A phenylalanine on one helix of the target, a PilZ domain-containing protein, offers an aromatic face amid a site rich in arginine and lysine. The binder is a 90-residue helical minibinder.

Target: MAASEGEQRRQYFRLRYPKSARPVIRVEDKTFSVCESSEGGLRVLMGQVASLYCGLRMSATVSLHDENDVDIEGSILRFDDNEVVIKLDKGLSFKDMVSEQRYVKQKFPNFLSGQRQNIQFAG

Starting binder: NLSEEEKRKILFKAFRKLVYASWDIDEEVEEEGEVSEETRIEIIDAIKDAKELRAEFKKVFPEIDDDELDMDFEEDFKDDFNLLYDLLNQ

Modelled complex:
């Protein structure tokens, strides 16, 4: 079985952001960077926040590109080092994902291939 | 049998599946330089579903302008569709 079989069963595309294009997510009075987005989930760089735990309900506003602010509701699904995976009950629409994917593709057309080629040097 | 709204939702779901499949292929080609067998199967299924559902949709709603619908899809997703057709017609 190929390593991507589990990804074939997911319902939504997961858009990866270059560091300079990560949307901002605001949770109460704090802001964080969105590393990946999808209709069903977000991967957010939150660092070491002691009050977070799996199942915690969250409401927030994600500032997508082109002045598109989206209110989300969800819960923490898991932690991966300094990143928090949030499962969304109310989140991004397909239209939001099309706009974001085109933004990243237009502004960073070689992001994924360039990322692999420079991983040892860019850090 | 199905309401107009229900039929539009079915077409939207098929179209979304096609768009997401094309993005998966684009990422895989960019990262790996080739497309996995599972991704090829996913895209073939998505294209087939979209073609069948679009045809059924037009039979039920003949008044919807083909040029208007095709223009929006082609302009918004032209590169994605071209990549899909190139891969499937190799």
């Amino acid at each position: 079985m190929a390593a991507s079989e589990g990804e074939q069963r997911r319902q939504y595309f997961r858009l990866r952001y270059p560091k300079s294009a990560r949307p901002v997510i605001r949770v109460e009075d704090k802001t964080f960077s969105v590393c990946e987005s999808s209709e069903g989930g977000l991967r957010v760089l939150m660092g070491q926040v002691a009050s977070l735990y799996c199942g915690l309900r969250m409401s927030a506003t994600v500032s997508l590109h082109d002045e598109n602010d989206v209110d989300i509701e969800g819960s923490i699904l898991r932690f991966d080092d300094n990143e928090v995976v949030i499962k969304l009950d109310k989140g991004l629409s397909f239209k939001d994902m099309v706009s974001e994917q085109r933004y990243v593709k237009q502004k960073f057309p070689n992001f994924l291939s360039g990322q692999r080629q420079n991983i040892q040097f860019a850090g | 049998n199905l309401s107009e709204e229900e039929k539009r939702k079915i077409l939207f779901k098929a179209f979304r599946k096609l768009v997401y499949a094309s993005w998966d292929i684009d990422e895989e080609v960019e990262e790996e330089g080739e497309v996995s067998e599972e991704t090829r199967i996913e895209i073939i299924d998505a294209i087939k579903d979209a073609k069948e559902l679009r045809a059924e949709f037009k039979k039920v709603f003949p008044e919807i302008d083909d040029d208007e619908l095709d223009m929006d899809f082609e302009e918004d997703f032209k590169d994605d569709f071209n990549l899909l057709y190139d891969l499937l017609n190799q």

All structures and binding outcomes here are computed estimates, with no experiment behind them.

That phenylalanine is target Phe94. Initially, the binder's first helix meets it with Phe12, Arg16, Val19 and Tyr20. Further along, binder Trp23 lies against target Phe13, Met97, Val98 and Gln101, and several acidic side chains pair with basic target residues. The binder's third helix reaches target Val98 and Arg102. Both chains have an Arg16.

Each mutant is built from and compared with the reference, the best design so far, beginning with the starting binder. All changes are to the binder.

## Mutant 1

F15L+D76T comes out ahead in the prediction. Position 15, in the first helix, has no stable target contact as either residue. In the third helix, Asp76 had a backbone hydrogen bond with target Arg102, which Thr76 only grazes. The pose shifts: binder Asp79 gains a salt bridge to Arg102 and binder Met71 meets target Phe94, while binder Asp24 loses its bridge to target Arg10. The benefit may come from this repositioning, though neither change can be credited alone. Both carry forward in the new reference.

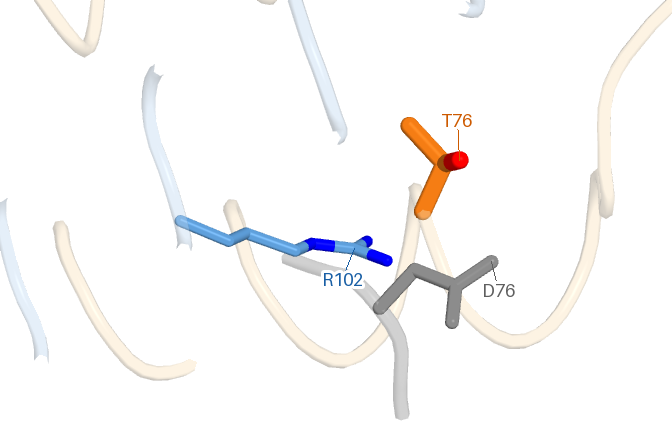
D76T beside target Arg102, with the old side chain in gray, the new one in orange and target residues in blue. The close-ups each come from a single predicted structure, whose polar contacts are dashed; the text counts only contacts that most of the models share.

## Mutant 2

E30P+D70F is far less likely to bind, by the model. Binder Glu30 paired with target Lys105 and hydrogen-bonded to the backbone of target Phe111, Leu112 and Ser113; proline keeps none of this. In a binder loop, Phe70 loses the contact Asp70 made with target Lys95. The pose moves, and binder Glu27 and Glu31 both release target Arg16. Proline lacks a backbone NH and may distort the first helix, spreading the damage to its neighbors.

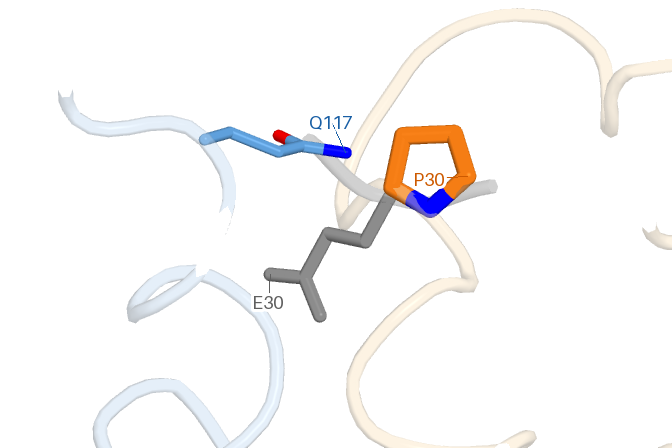
E30P near target Gln117, with the old binder laid onto the new pose.

## Mutant 3

F12V+E31Q underperforms badly in silico, and the model cannot place it with confidence. In the reference, binder Phe12 brushes target Phe94, while binder Glu31 pairs with target Arg16, rests on Leu112 and has a backbone hydrogen bond with Arg116. Valine shortens the reach and glutamine removes the charge, so the first helix may lose its hold at both ends.

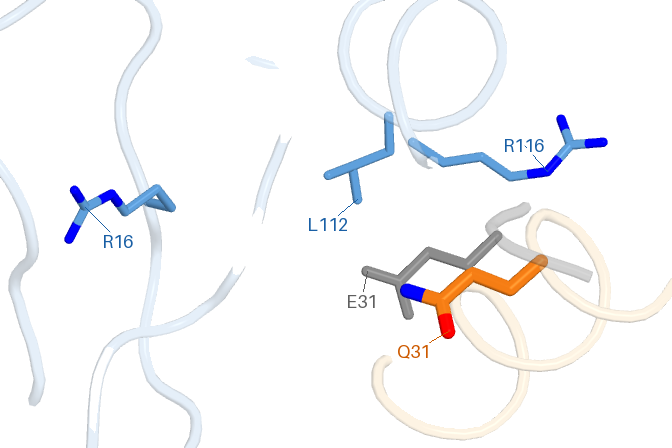
E31Q with target Arg16, Leu112 and Arg116.

## Mutant 4

With D26I+D70E, the design comes out behind in the prediction. Binder Asp26 formed a salt bridge with target Lys105, whereas isoleucine merely skims target Ser113. Glu70 keeps only a faint contact with target Lys95. In the shifted pose, binder Glu27 leaves target Arg16 and Leu112, and binder Glu30 loses its hydrogen bond to Ser113. Removing an acid from this basic stretch plausibly contributes.

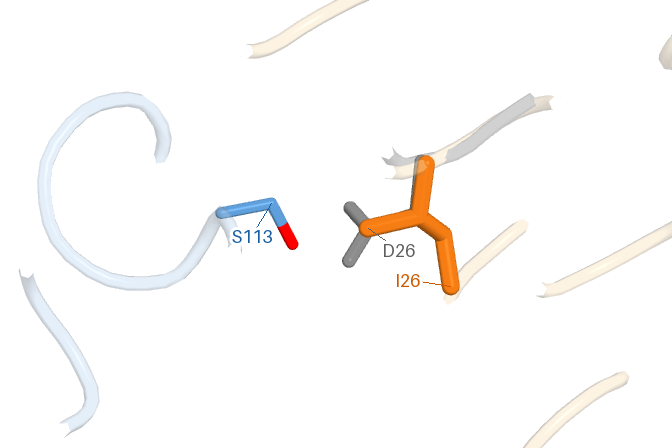
D26I near target Ser113, with the old binder laid onto the new pose.

## Mutant 5

By the model, D70T+M71Y is less likely to bind. Binder Asp70 lay against target Lys95, and Met71, in the third helix, against target Phe94; neither replacement holds a contact. Binder Phe77 gains packing with target Val98, but binder Asp79 loses its bridge to Arg102. A rigid ring may fit less easily here than flexible methionine.

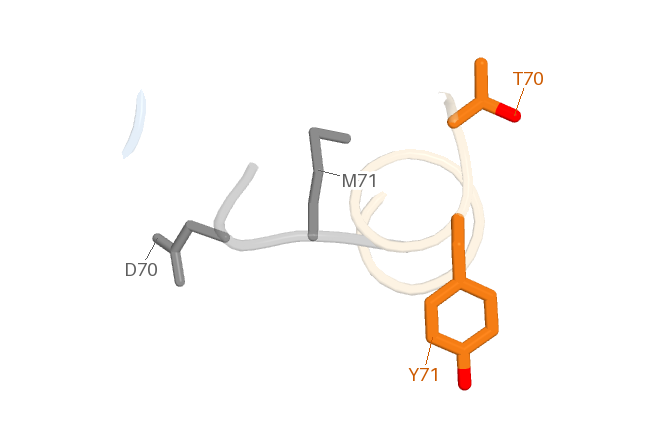
D70T+M71Y, with the old binder laid onto the new pose and no target residue close enough to draw.

## Mutant 6

W23Y+E27D underperforms the reference in silico. Binder Tyr23 retains target Phe13 and Gln101 but loses Met97 and Val98, suggesting that the smaller ring cannot span the patch tryptophan covers. The shorter binder Asp27 still lies against target Phe13 and Leu112, but switches its salt bridge from target Arg16 to Lys105. Binder Asp79 also separates from target Arg102.

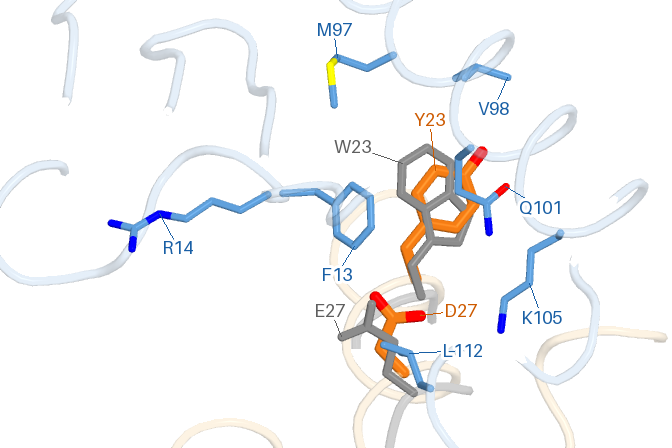
W23Y+E27D among target Phe13, Arg14, Met97, Val98, Gln101, Lys105 and Leu112.

## Mutant 7

R16L+E27A falls far behind in the prediction, with no reliable pose. Binder Arg16, though close to the like charge of target Arg10, paired with target Glu39 and lay against Phe94. Binder Glu27 paired with target Arg16 and touched Phe13 and Leu112. Neither leucine nor alanine can form a salt bridge, so the first helix probably loses charge complementarity it needs.

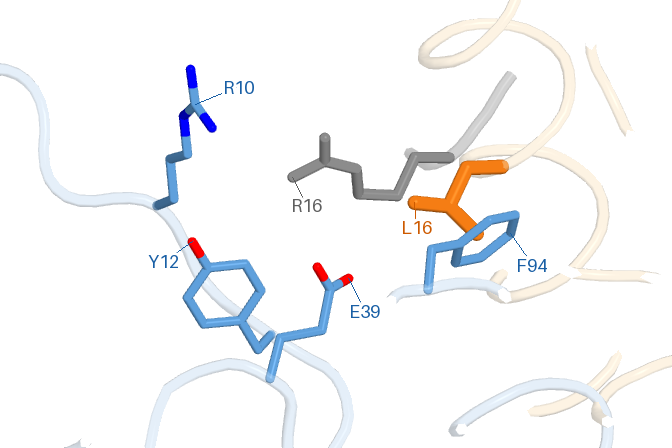
R16L laid onto the earlier design's pose, with target Arg10, Tyr12, Glu39 and Phe94.

## Mutant 8

R16K+D26E preserves both charges and is less likely to bind, by the model. Binder Lys16 keeps the contacts with target Glu39 and Phe94 and no longer crowds Arg10. Binder Glu26, however, fails to pair with target Lys105. Binder Glu30 also loses hydrogen bonds to target Leu112 and Ser113, and binder Asp79 its bridge to Arg102. Side-chain length seems to matter at position 26, although a cost from lysine cannot be excluded.

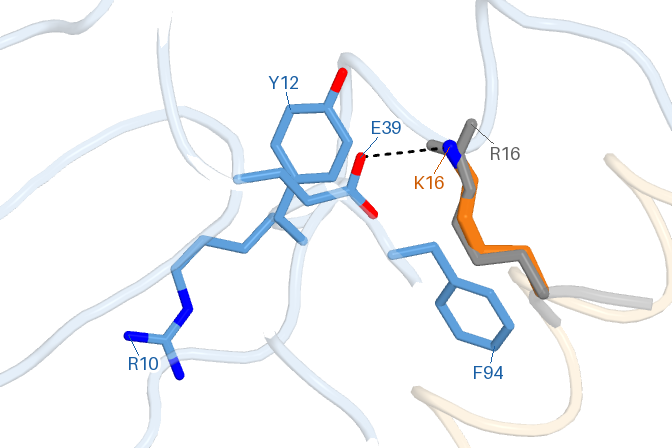
R16K with target Arg10, Tyr12, Glu39 and Phe94.

## Mutant 9

The prediction puts D26V+T76D behind the reference. Binder Val26 gives up the bridge to target Lys105, while restored Asp76 recovers its backbone hydrogen bond with target Arg102. Binder Asp70 now pairs with target Lys95, and binder Met71 meets Lys95 and Val98. These gains apparently do not offset the losses, which include binder Glu30's hydrogen bond to target Leu112 and binder Asp79's bridge to Arg102.

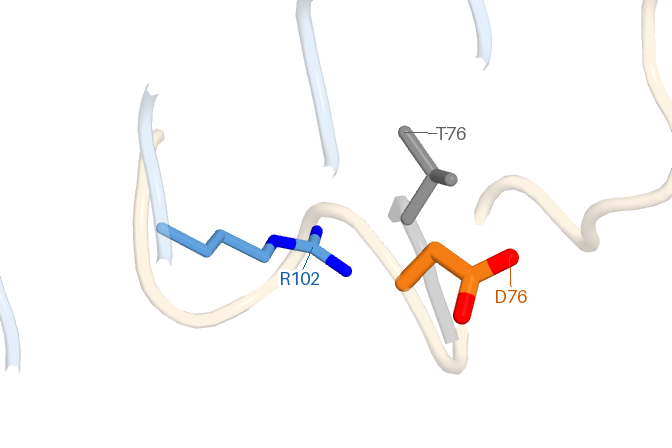
T76D beside target Arg102.

## Mutant 10

E30Q+D79E outperforms the reference in silico. Binder Gln30 keeps its packing with target Asn110 and Leu112 and a hydrogen bond to the Leu112 backbone, but drops the Lys105 bridge and the bonds to Phe111 and Ser113. Binder Glu79 both pairs with target Arg102 and lies against it, perhaps thanks to its extra methylene. Binder Arg16 gains contact with target Tyr12, while binder Met71 leaves Phe94. The two changes cannot be weighed separately, and both enter the new reference.

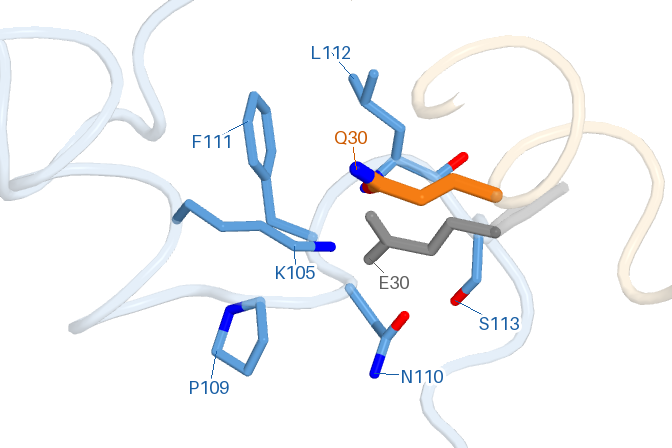
E30Q with target Lys105 and the loop from Pro109 to Ser113.

## Mutant 11

F12Q+E32K is much less likely to bind, by the model, which finds no convincing placement. Binder Phe12 now packs against target Phe94, and polar glutamine is a poor substitute for that ring. Binder Glu32, in the first helix, had no lasting contact, but reversing its charge could be unfavorable near such a basic site.

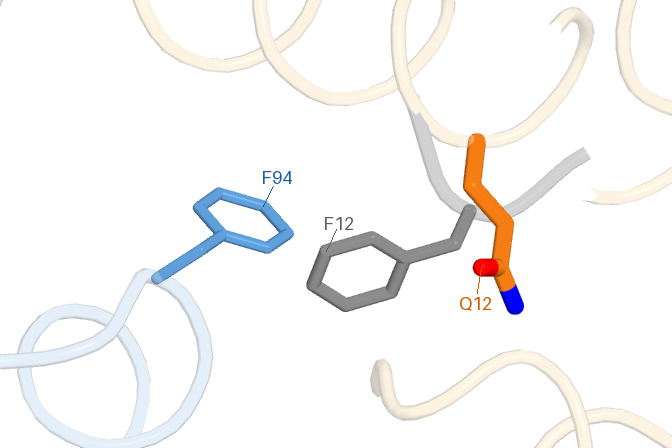
F12Q beside target Phe94.

## Mutant 12

In the prediction, E31I+E32K comes out far behind. Binder Ile31 trades the salt bridge with target Arg16 for packing against Leu112, and Lys32 stays clear of the target. Binder Asp70 gains a bridge to target Lys95, while binder Arg16 loses target Tyr12. A hydrophobic contact seemingly cannot make up for the lost negative charge, whether at position 31, 32 or both.

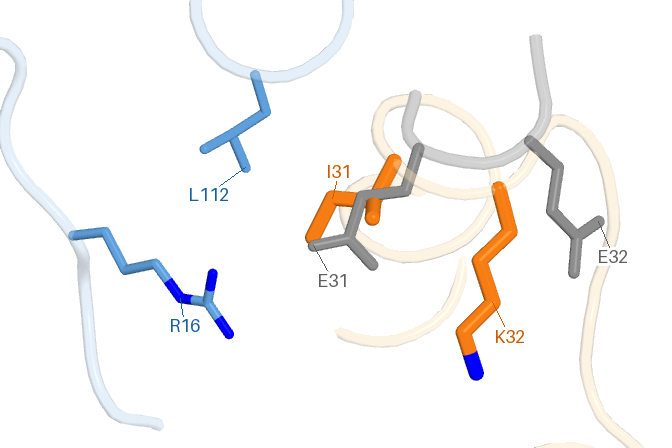
E31I+E32K with target Arg16 and Leu112.

## Mutant 13

W23Y+L83Y underperforms by a wide margin in silico. Binder Tyr23 again misses target Met97 and Val98, and Tyr83, in the third helix, loses leucine's light contact with target Lys105. As the pose shifts, binder Asp24 leaves target Phe13, binder Glu27 leaves target Arg16, and binder Gln30 loses its hydrogen bond to Leu112. The recurring gap supports tryptophan at position 23, though Tyr83 may add to the cost.

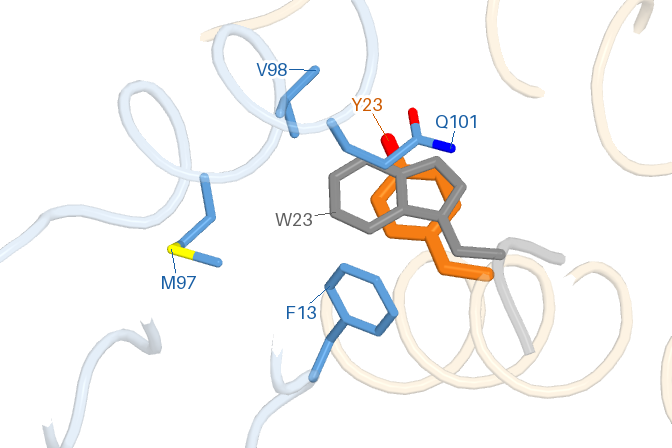
W23Y with target Phe13, Met97, Val98 and Gln101.

## Mutant 14

R8F+E75R lands far behind in the prediction and yields no trustworthy pose. Binder Arg8, early in the first helix, had no regular target contact, and Glu75, in the third, only grazed target Arg102. Such sparse contacts do not explain the result, although repulsion between the new arginine and Arg102 is possible.

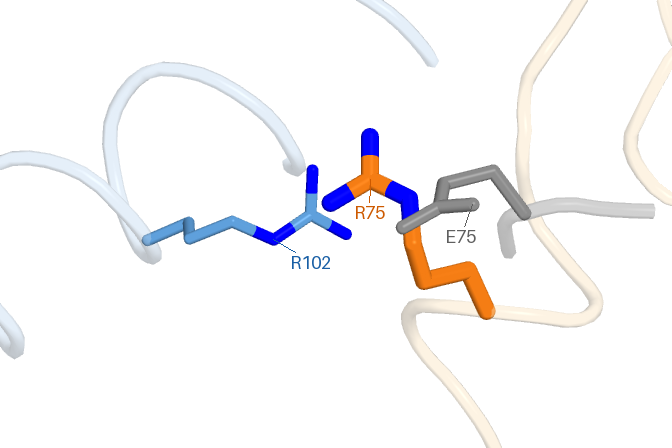
E75R near target Arg102.

## Mutant 15

By the model, D72S+E79R is far less likely to bind. In the binder's third helix, Ser72 loses aspartate's marginal contact with target Lys95. Binder Arg79 still lies against target Arg102, but the salt bridge becomes a close approach of two positive charges. That repulsion is the likeliest cause, since the packing persists.

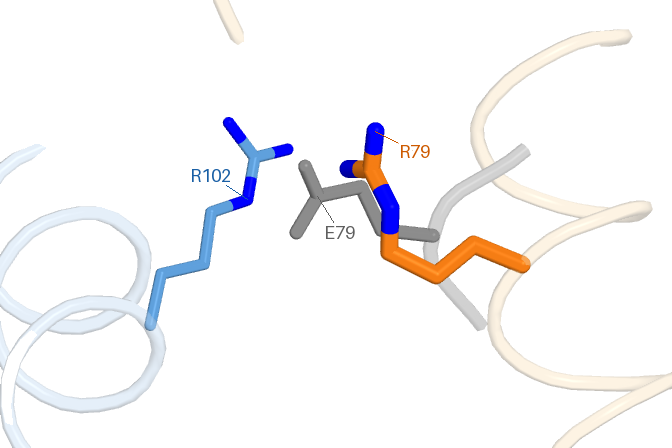
E79R beside target Arg102.

## Mutant 16

R16K+Y20L underperforms severely in silico, leaving its pose uncertain. Binder Tyr20 sat among target Tyr12, Phe13, Glu39 and Phe94 and hydrogen-bonded to Glu39, while binder Arg16 paired with Glu39 and touched Tyr12 and Phe94. Leucine offers neither ring nor hydroxyl. Since Lys16 retained a pose in mutant 8, losing Tyr20 is the stronger suspect, though the other residues differ between those mutants.

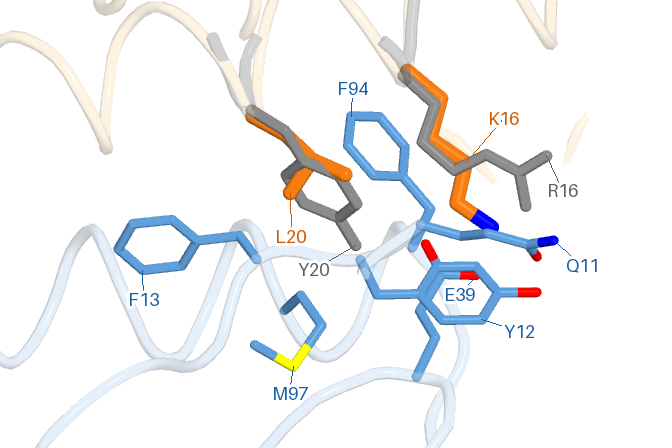
R16K+Y20L laid onto the earlier design's pose, with target Gln11, Tyr12, Phe13, Glu39, Phe94 and Met97.

## What the target favors

The best design is mutant 10, carrying F15L+E30Q+D76T+D79E. It comes out far ahead of the starting binder in the prediction, with a confidently modeled interface.

Final binder: NLSEEEKRKILFKALRKLVYASWDIDEEVQEEGEVSEETRIEIIDAIKDAKELRAEFKKVFPEIDDDELDMDFEETFKEDFNLLYDLLNQ

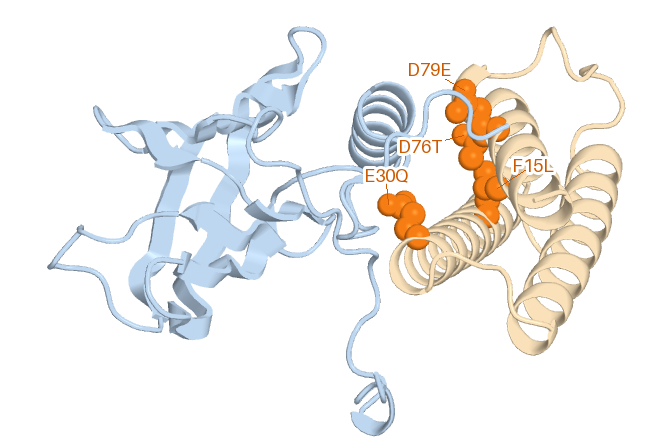
The final complex, with the target in pale blue, the binder in pale orange and side chains that differ from the start as orange spheres.

Because every mutant combines changes, preferences at single positions remain inferences. The predictions favor an aromatic core on the binder's first helix: Phe12 against target Phe94, Tyr20 bridging Phe94 and Phe13 while hydrogen-bonding to Glu39, and Trp23 reaching from Phe13 to Met97 and Val98. Binder Val19, never varied, adds to that packing.

Around this core, they favor matched charges of suitable length: binder Arg16 for target Glu39, short Asp26 for target Lys105, Glu27 and Glu31 for target Arg16, and Glu79 on the third helix for target Arg102. Binder position 30 accepts neutral glutamine, which still hydrogen-bonds to the target Leu112 backbone.

The predictions argue against smaller replacements for the core aromatics, proline at position 30, hydrophobic substitutes for the paired acids, and new positive charge at binder positions 32, 75 and especially 79, which faces target Arg102 directly.